# Tuning a helical minibinder against an RNase H domain

The target is an RNase H type-1 domain-containing protein from candidate-phyla bacteria, and the sequence used may cover just one domain. Its site combines helix and strand surfaces with loops, one of them rich in lysine and arginine.

Target sequence: MSSPSKVTMYVDGSSRGNPGPAGIGIVIFADDDEIHPIEEISKYIGITTNNVAEYEAIIHALKWIIANDAAHATIKLDSELAYKQITGTYRIKSPRIAPQLKRINTLKNQIKDVLLVQIPRTGNKLANRLAQRASKKVQVKHHKFDQQQLLEQ

Starting binder, 67 residues: MSESQERIILYLEATLDSFEALKIAIKNYLKENPGSPAARELKRLFQELENKGDEVSKALEKVEAEQ

Computed backbone of the complex, before any changes:
């Protein structure tokens, strides 16, 4: 099977607190099948802000599109702030977001057809869950240890 | 970079994001509610957030330049 001709990607970045431990979640569907994802990504990205995490999720999605040579891609996100900053609706005052935006623009220029779409949070639940799971990376290790202790009691 | 420098940078960034998000919310509200009795106060707040955002951005740049 060659590269998918059309992909739909749901992305979310989330931190526990703002700033706080952060993760990204990405769910990828091929063609018109939005029931069975071809890939799910859940990745811890360190201590940062919610908006940096949203941008990192988009950057990872763009890199995936390039790496998989997808001909047409739609990236769906629920962050109004990130969406409006990327589409040029609002000025960027943040020195940390400005380089991420430049990187997004550079990556988009390498992709023939990519569209960013803002969706309601209620339509982004799986990506949100993956991002939240990733942000709990340290607690996941803690919970495994605690579970073992509880079972031995 | 010190732990205190890293912390203040992260909080300044989070504050800028909050200011921008609130400005977006104000614009949306005023567009949908042009006769709102809060319109004058919200427009004033929008400008104050813009001005204070510039101050936060300048502080952030200075702290980041302390390397």
């Amino acid at each position: 099977m060659s590269s998918p001709s059309k992909v739909t990607m749901y992305v979310d970045g989330s931190s526990r607190g703002n700033p706080g431990p952060a993760g990204i979640g990405i769910v990828i569907f091929a063609d018109d099948d939005e029931i069975h994802p071809i890939e799910e990504i859940s990745k811890y990205i360190g201590i940062t802000t919610n908006n940096v995490a949203e941008y990192e999720a988009i950057i990872h999605a763009l890199k995936w599109i390039i790496a998989n040579d997808a001909a047409h891609a739609t990236i769906k996100l629920d962050s109004e702030l990130a969406y409006k900053q990327i589409t040029g609706t609002y000025r960027i005052k943040s020195p940390r977001i400005a380089p991420q935006l430049k990187r997004i623009n550079t990556l988009k220029n390498q992709i023939k057809d990519v569209l960013l779409v803002q969706i309601p949070r209620t339509g982004n639940k799986l990506a949100n869950r993956l991002a939240q799971r990733a942000s709990k990376k340290v607690q996941v290790k803690h919970h495994k240890f605690d579970q073992q202790q509880l079972l031995e009691q | 970079m010190s732990e205190s420098q890293e912390r203040i940078i992260l909080y300044l960034e989070a504050t800028l994001d909050s200011f921008e998000a609130l400005k977006i919310a104000i614009k949306n509200y005023l567009k949908e509610n042009p006769g709102s009795p809060a319109a004058r106060e919200l427009k004033r707040l929008f400008q104050e957030l813009e001005n204070k955002g510039d101050e936060v951005s300048k502080a952030l740049e200075k702290v980041e330049a302390e390397q």

All structures here are predictions, and every outcome is computed from them rather than measured.

The binder's first helix runs from target Pro19 to target Glu80, Leu81 and Tyr90. Both this helix and the second meet the target's basic loop, Arg91 to Arg96. Each step mutates the reference, meaning the best design so far, and is compared with it.

## Step 1: N28D/E41I/D54F/E64K

How does N28D/E41I/D54F/E64K fare? It ranks worse than the start and is dropped. The variant has no reliable pose, but it replaces binder Asn28, which hydrogen-bonds to target Glu80, and Asp54, which forms a salt bridge with target Lys93. Either loss could contribute.

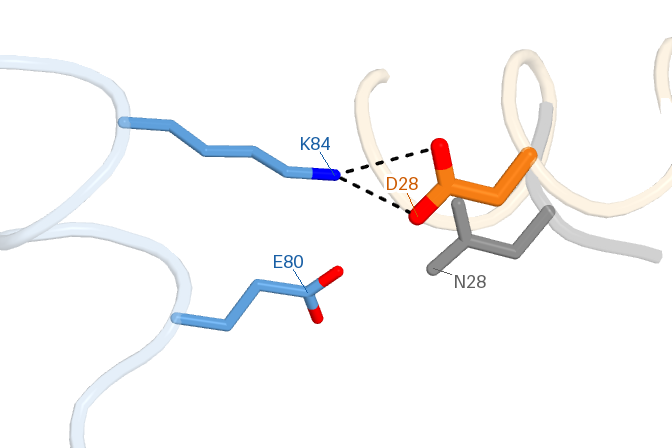
N28D near target Glu80 and Lys84, with the old side chain gray, the new one orange and target residues blue. Each close-up shows one of several predicted models, with close polar atoms joined by dashes; the discussion ignores those that don't recur across predictions.

## Step 2: E13W/D54Y

What do the aromatics of E13W/D54Y bring? A large predicted loss, with no trustworthy placement of the binder. In the reference, binder Glu13 hydrogen-bonds to target Ser94 and the Arg96 backbone, while Asp54 pairs with target Lys93. Bulky neutral rings probably suit this basic loop less well than acids.

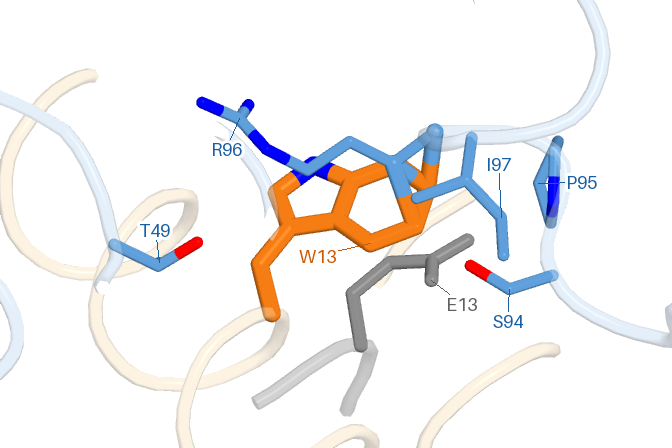
E13W beside target Thr49, Ser94 and Arg96.

## Step 3: I9E/Y11F

Does I9E/Y11F shift the ranking? Hardly, so the start remains the reference. Binder Glu9 forms a salt bridge with target Arg96, which Ile9 only grazed, and Phe11 rests on target Pro19 as tyrosine did. Binder Glu13 and Glu50 lose backbone-mediated hydrogen bonds, perhaps offsetting the new bridge.

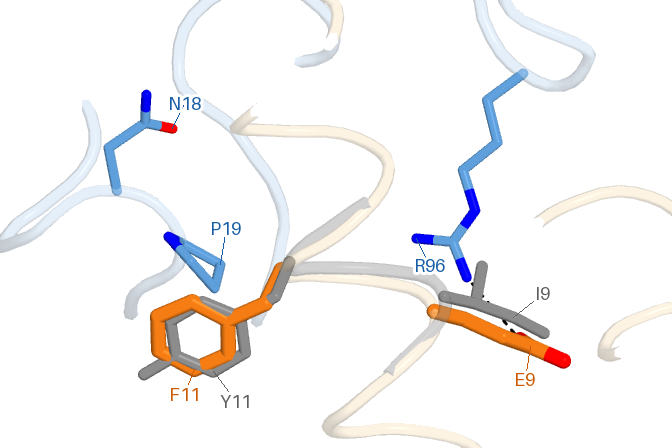
Y11F and I9E with target Asn18, Pro19 and Arg96.

## Step 4: K27E

What follows the charge reversal K27E? Predicted affinity increases, and this becomes the reference. On the binder's first helix, Lys27 scarcely reached target Tyr90, whereas Glu27 hydrogen-bonds to it. A carboxylate is a good hydrogen-bond acceptor, and its charge may also suit this basic surface.

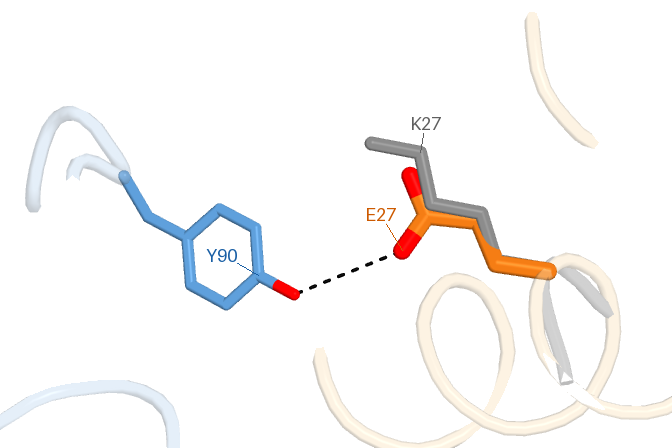
K27E beside target Tyr90, with the old binder laid onto the new pose.

## Step 5: E13Q/E64Q

What happens when E13Q/E64Q turns acids into amides? The design ranks far worse. Binder Gln13 still lies against target Arg96 but loses the hydrogen bonds to its backbone and to Ser94. Binder Glu64, salt-bridged to target Arg96 in this reference, becomes a glutamine that only brushes Pro95. Size hardly changes, so charge and hydrogen bonding are the likely causes.

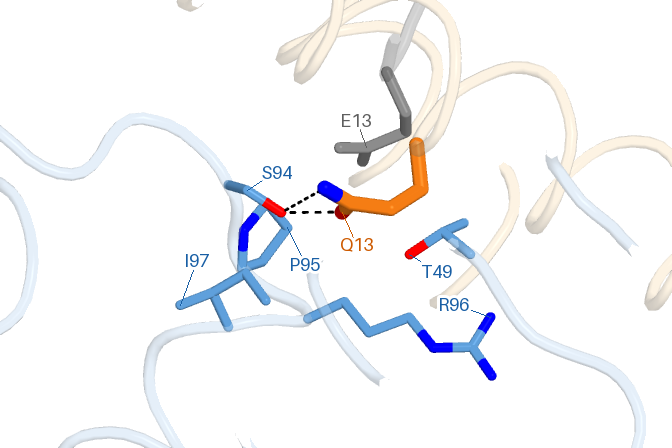
E13Q with target Thr49, Ser94 and Arg96.

## Step 6: E6R/A14Y/E27P/E50D

Where does E6R/A14Y/E27P/E50D land? Far below the reference, without a dependable pose. Proline at binder position 27 removes the side chain bonded to target Tyr90 and may distort the helix. Tyrosine could also crowd target Asn18, where binder Ala14 fits. No mutation can be blamed alone.

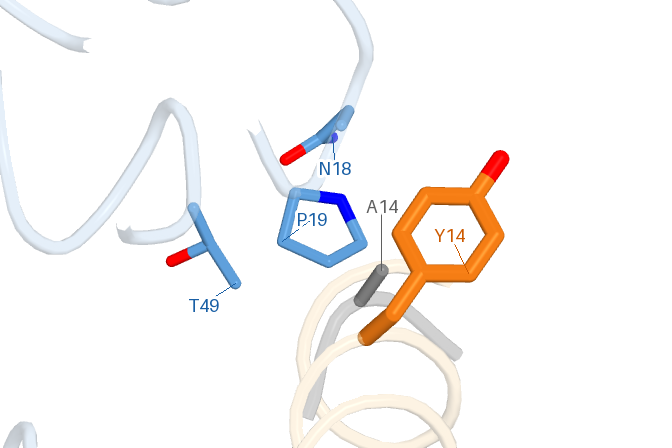
A14Y near target Asn18, Pro19 and Thr49.

## Step 7: Y11M/D17I/E27Q/E64D

What is the effect of Y11M/D17I/E27Q/E64D? It is predicted to destabilize the complex greatly, and the binder's position becomes uncertain. Branched isoleucine may fit poorly where binder Asp17 met target Asn51 and Leu81. The other mutations alter the partners of target Pro19, Tyr90 and Arg96, so the cause stays open.

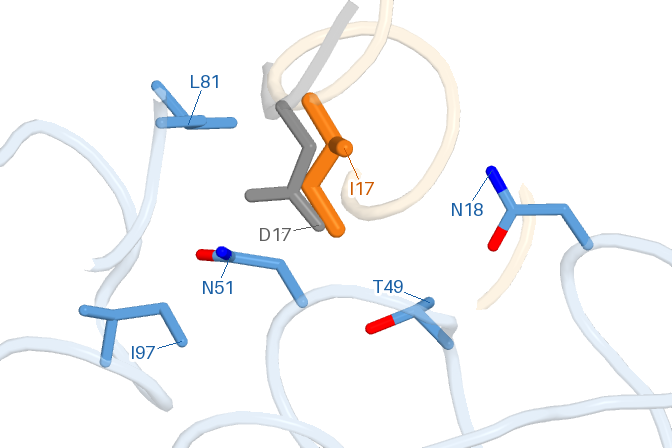
D17I near target Asn51, Leu81 and Ile97.

## Step 8: L10R/Y11F/A21E/N28E

How does L10R/Y11F/A21E/N28E compare? It underperforms badly in silico. Binder Arg10 and Phe11 retain contact with target Pro19, while Arg10 adds target Ile47 and Glu21 settles against target Leu81. Binder Glu28 pairs with target Lys84 but puts negative charge beside Glu80, formerly a hydrogen-bond partner. That repulsion, or charges placed against nonpolar residues, may outweigh the added contacts.

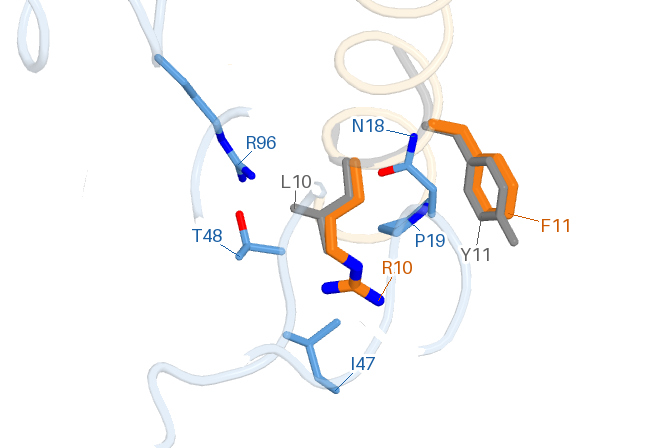
L10R and Y11F with target Pro19, Ile47 and Thr48.

## Step 9: L16Q/I24W/D54Q/E64Y

What comes of L16Q/I24W/D54Q/E64Y? Predicted affinity decreases sharply, and no convincing pose emerges. Binder Ile24 nestles among target Glu80, Leu81, Lys84 and Tyr90, where tryptophan may be too large. The binder also gives up Leu16 against the basic loop and the acids paired with target Lys93 and Arg96 at positions 54 and 64.

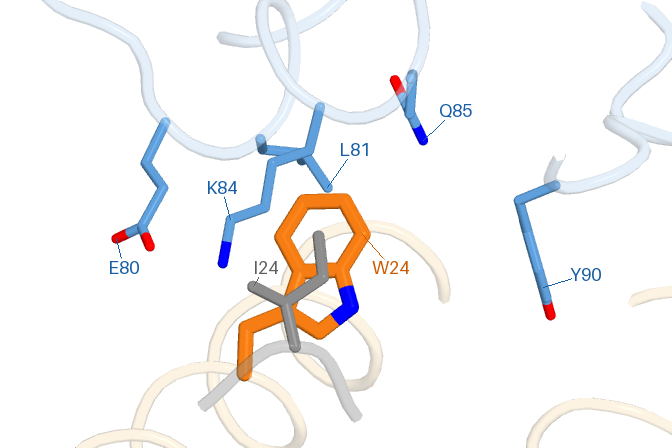
I24W among target Glu80, Leu81, Lys84 and Tyr90.

## Step 10: E50D/S57A

What does trimming side chains with E50D/S57A do? It gives a predicted gain, and both mutations are carried forward. On the second helix, binder Asp50 keeps the salt bridge to target Lys93 and adds a backbone hydrogen bond. Ala57 packs against that lysine, whose backbone serine had hydrogen-bonded.

Elsewhere, binder Ile9 gains contact with target Arg96, and Glu13 gains target Thr49 while losing its bond to the Arg96 backbone. The smaller pair may let the loop seat more snugly.

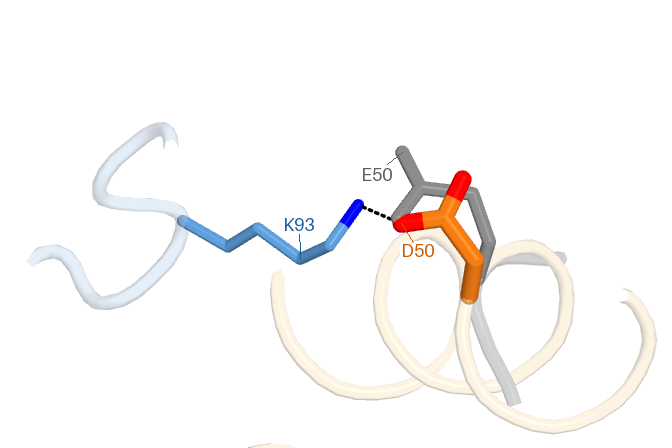
E50D beside target Lys93.

## Step 11: N28D/E64I

Does N28D/E64I move predicted affinity? It stays about level, and the reference stands. Binder Asp28 exchanges hydrogen bonds to target Glu80 and Lys84 for likely repulsion from the first and a salt bridge with the second. Binder Ile64 replaces a salt bridge to target Arg96 with packing. These trades may roughly balance.

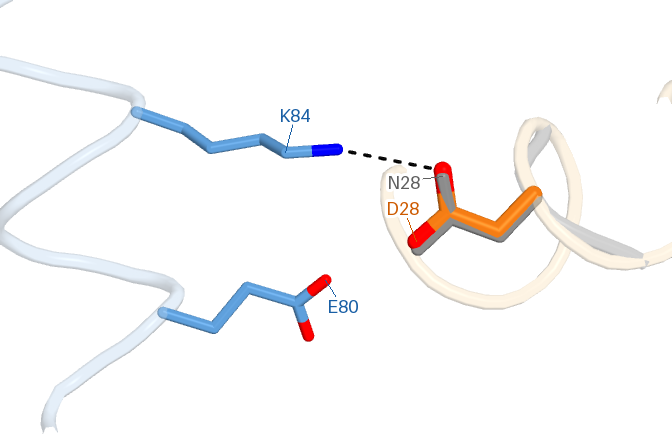
N28D near target Glu80 and Lys84, with the old binder laid onto the new pose.

## Step 12: K23Q

What does K23Q do alone? It ranks worse and is set aside. Binder Lys23 sat near the similarly charged target Lys93. Gln23 removes that pairing and skims target Tyr90, while binder Glu20 gains a hydrogen bond to target Gln85. These seemingly favorable changes do not explain the loss.

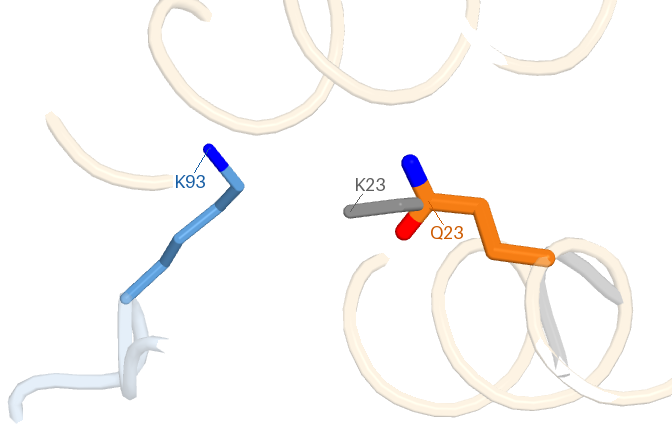
K23Q near target Lys93.

## Step 13: S4A

Does S4A make a difference? The ranking is essentially unchanged, and serine stays. Neither side chain makes lasting contact with the target from this spot early in the first helix, which probably explains the tie.

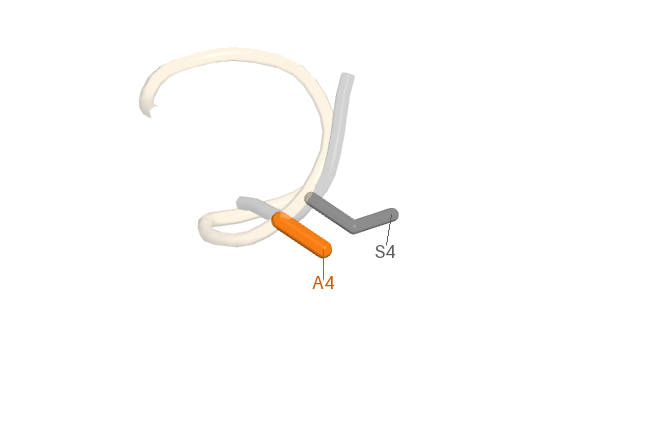
S4A, with no target residue close enough to draw.

## Step 14: D17F/I24L/E27R/N28K

How does the complex respond to D17F/I24L/E27R/N28K? The predicted loss is large, and the binder cannot be placed reliably. The mutations reshape binder positions 17 and 24 against target Leu81 and replace the hydrogen-bond partners of target Tyr90, Glu80 and Lys84. Extra bulk and positive charge near Lys84 are both plausible causes.

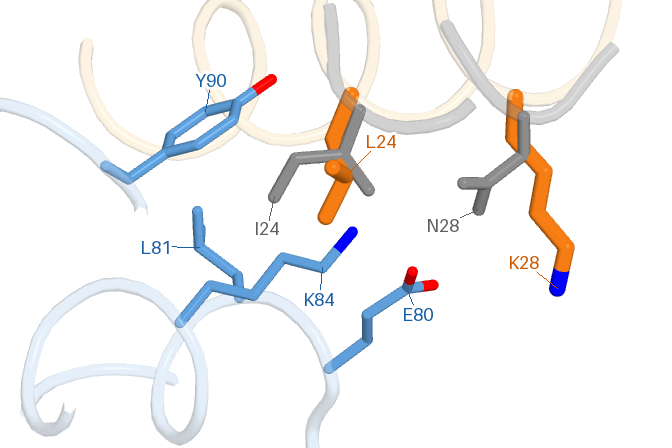
I24L and N28K with target Glu80, Leu81, Lys84 and Tyr90.

## Step 15: N28D

What about N28D by itself? It roughly ties with the reference and is not kept. Binder Asp28 again trades hydrogen bonds for a bridge to target Lys84 and a like charge beside Glu80. Comparison with step 11 suggests that E64I is also nearly neutral, which makes E13Q the likelier source of the loss in step 5.

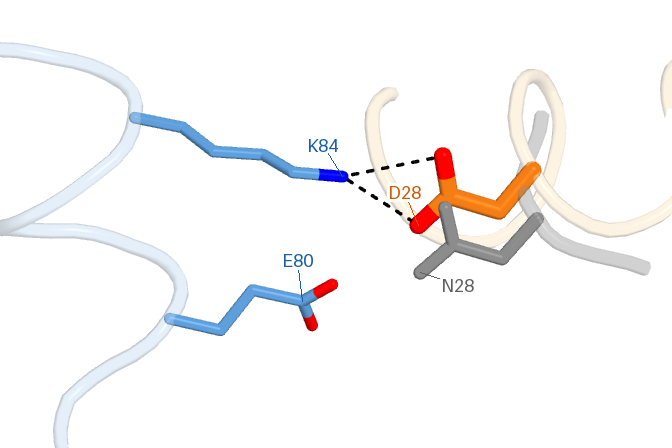
N28D beside target Glu80 and Lys84.

## Step 16: R40E

Does reversing a charge with R40E matter? Predicted affinity holds about steady, and the reference is unchanged. Position 40 on the binder's second helix has no persistent target contact with either residue, so added negative charge seems of little use without a partner.

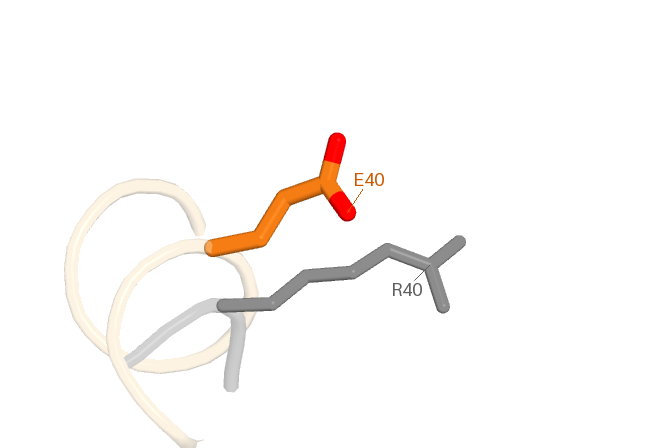
R40E, with no target residue near enough to show.

## Step 17: L16F

How does L16F perform? It ranks far worse. Binder Phe16 touches target Lys93 and Ser94, as leucine did, but the surroundings change. Target Lys93 loses its backbone hydrogen bond with binder Asp50, its packing with Ala57 and its proximity to Lys23. The larger ring probably pushes the loop out of its seat.

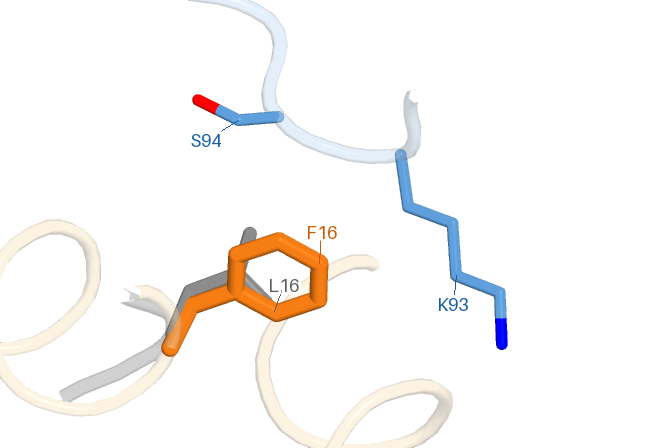
L16F against target Lys93 and Ser94.

## Step 18: I9L/E27D/G53W/L60Y

What results from I9L/E27D/G53W/L60Y? It underperforms in silico and is discarded. Binder Asp27 keeps the hydrogen bond to target Tyr90, Trp53 and Phe19 gain packing against target Lys93, and Asp50 bridges to target Arg91. However, binder positions 9 and 60 lose contact with target Arg96, Glu64 loses its bridge there, and Ala57 leaves Lys93. Binder Lys31 also approaches the positive target Lys84. The looser hold on Arg96 may outweigh the additions.

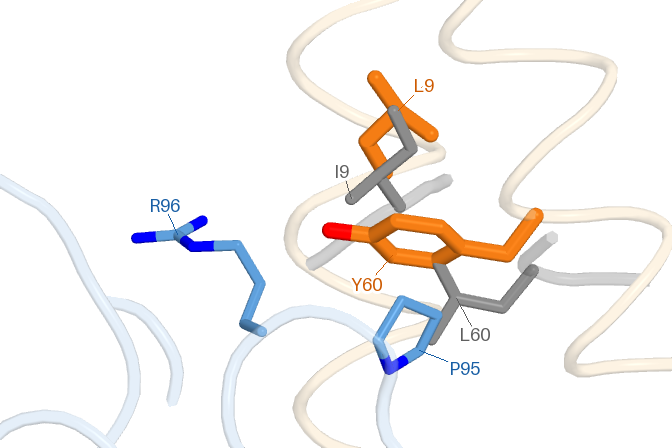
L60Y and I9L with target Pro95 and Arg96.

## Step 19: D17G/A21N/K23Q/E64I

Where does D17G/A21N/K23Q/E64I rank? It ranks better, and all four mutations are kept. Binder Gly17 nearly withdraws from target Asn51 and Leu81, while Asn21 and Glu20 now pack against that leucine, which Ala21 only grazed. Binder Ile24 loses contact with target Lys84, Gln23 removes the like charge near target Lys93, and Ile64 swaps a salt bridge for packing against target Pro95 and Arg96.

Removing Asp17 from beside a nonpolar residue may let the helix settle better. Since K23Q alone ranked worse and E64I looked neutral, positions 17 and 21 are plausible contributors, but neither is tested alone.

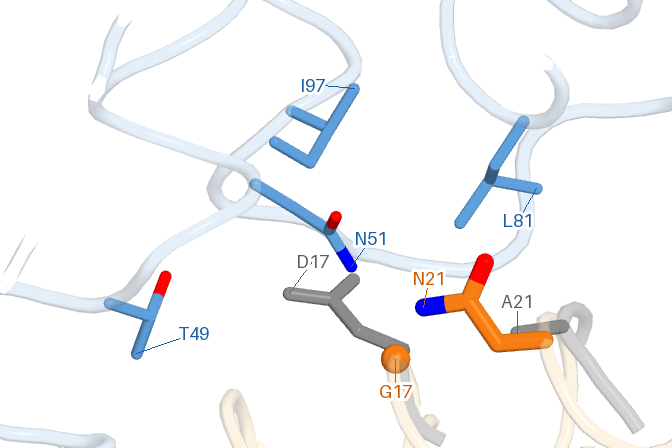
D17G and A21N near target Asn51 and Leu81.

## The resulting design

The best design comes from step 19. It carries D17G/A21N/K23Q/K27E/E50D/S57A/E64I, ranks far better than the start and has a confidently predicted interface.

Final sequence: MSESQERIILYLEATLGSFENLQIAIENYLKENPGSPAARELKRLFQELDNKGDEVAKALEKVIAEQ

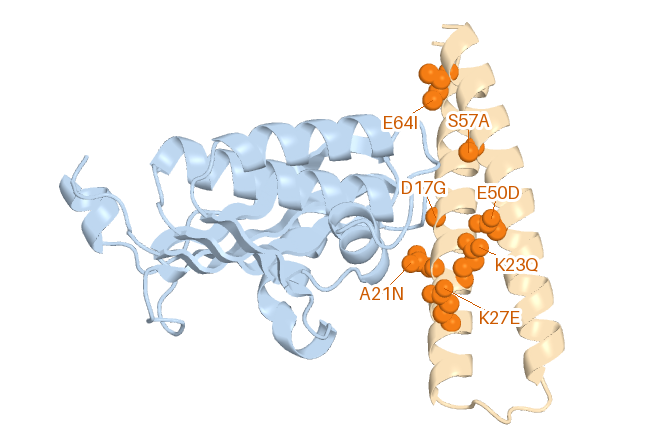
The whole final complex, with the target pale blue, the binder pale orange and side chains that differ from the start as orange spheres.

## What this target wants from a binder

At the target's basic loop, the predictions favor well-placed binder acids: Glu13 for target Ser94, Asp50 for Lys93, and Asp54 for Arg91 and Lys93. Aliphatic side chains complete the fit, with binder Leu16 and Ala57 against target Lys93, and Ile9, Leu60 and Ile64 around target Arg96. Position 64 does not appear to need a charge.

Along the first helix, they favor binder Glu27 as an acceptor for target Tyr90, and Ile24, Asn21 and Glu20 around target Leu81, in combination with glycine at 17. Binder position 28 accepts asparagine or aspartate. Binder Leu10, Tyr11 and Ala14 cover target Asn18 and Pro19.

The predictions most clearly disfavor phenylalanine at 16. Combined mutations also argue, less directly, against replacing Glu13 or Asp54, adding bulk at 14, 17 or 24, and putting proline or arginine at 27. A new contact is best judged together with the contacts it displaces.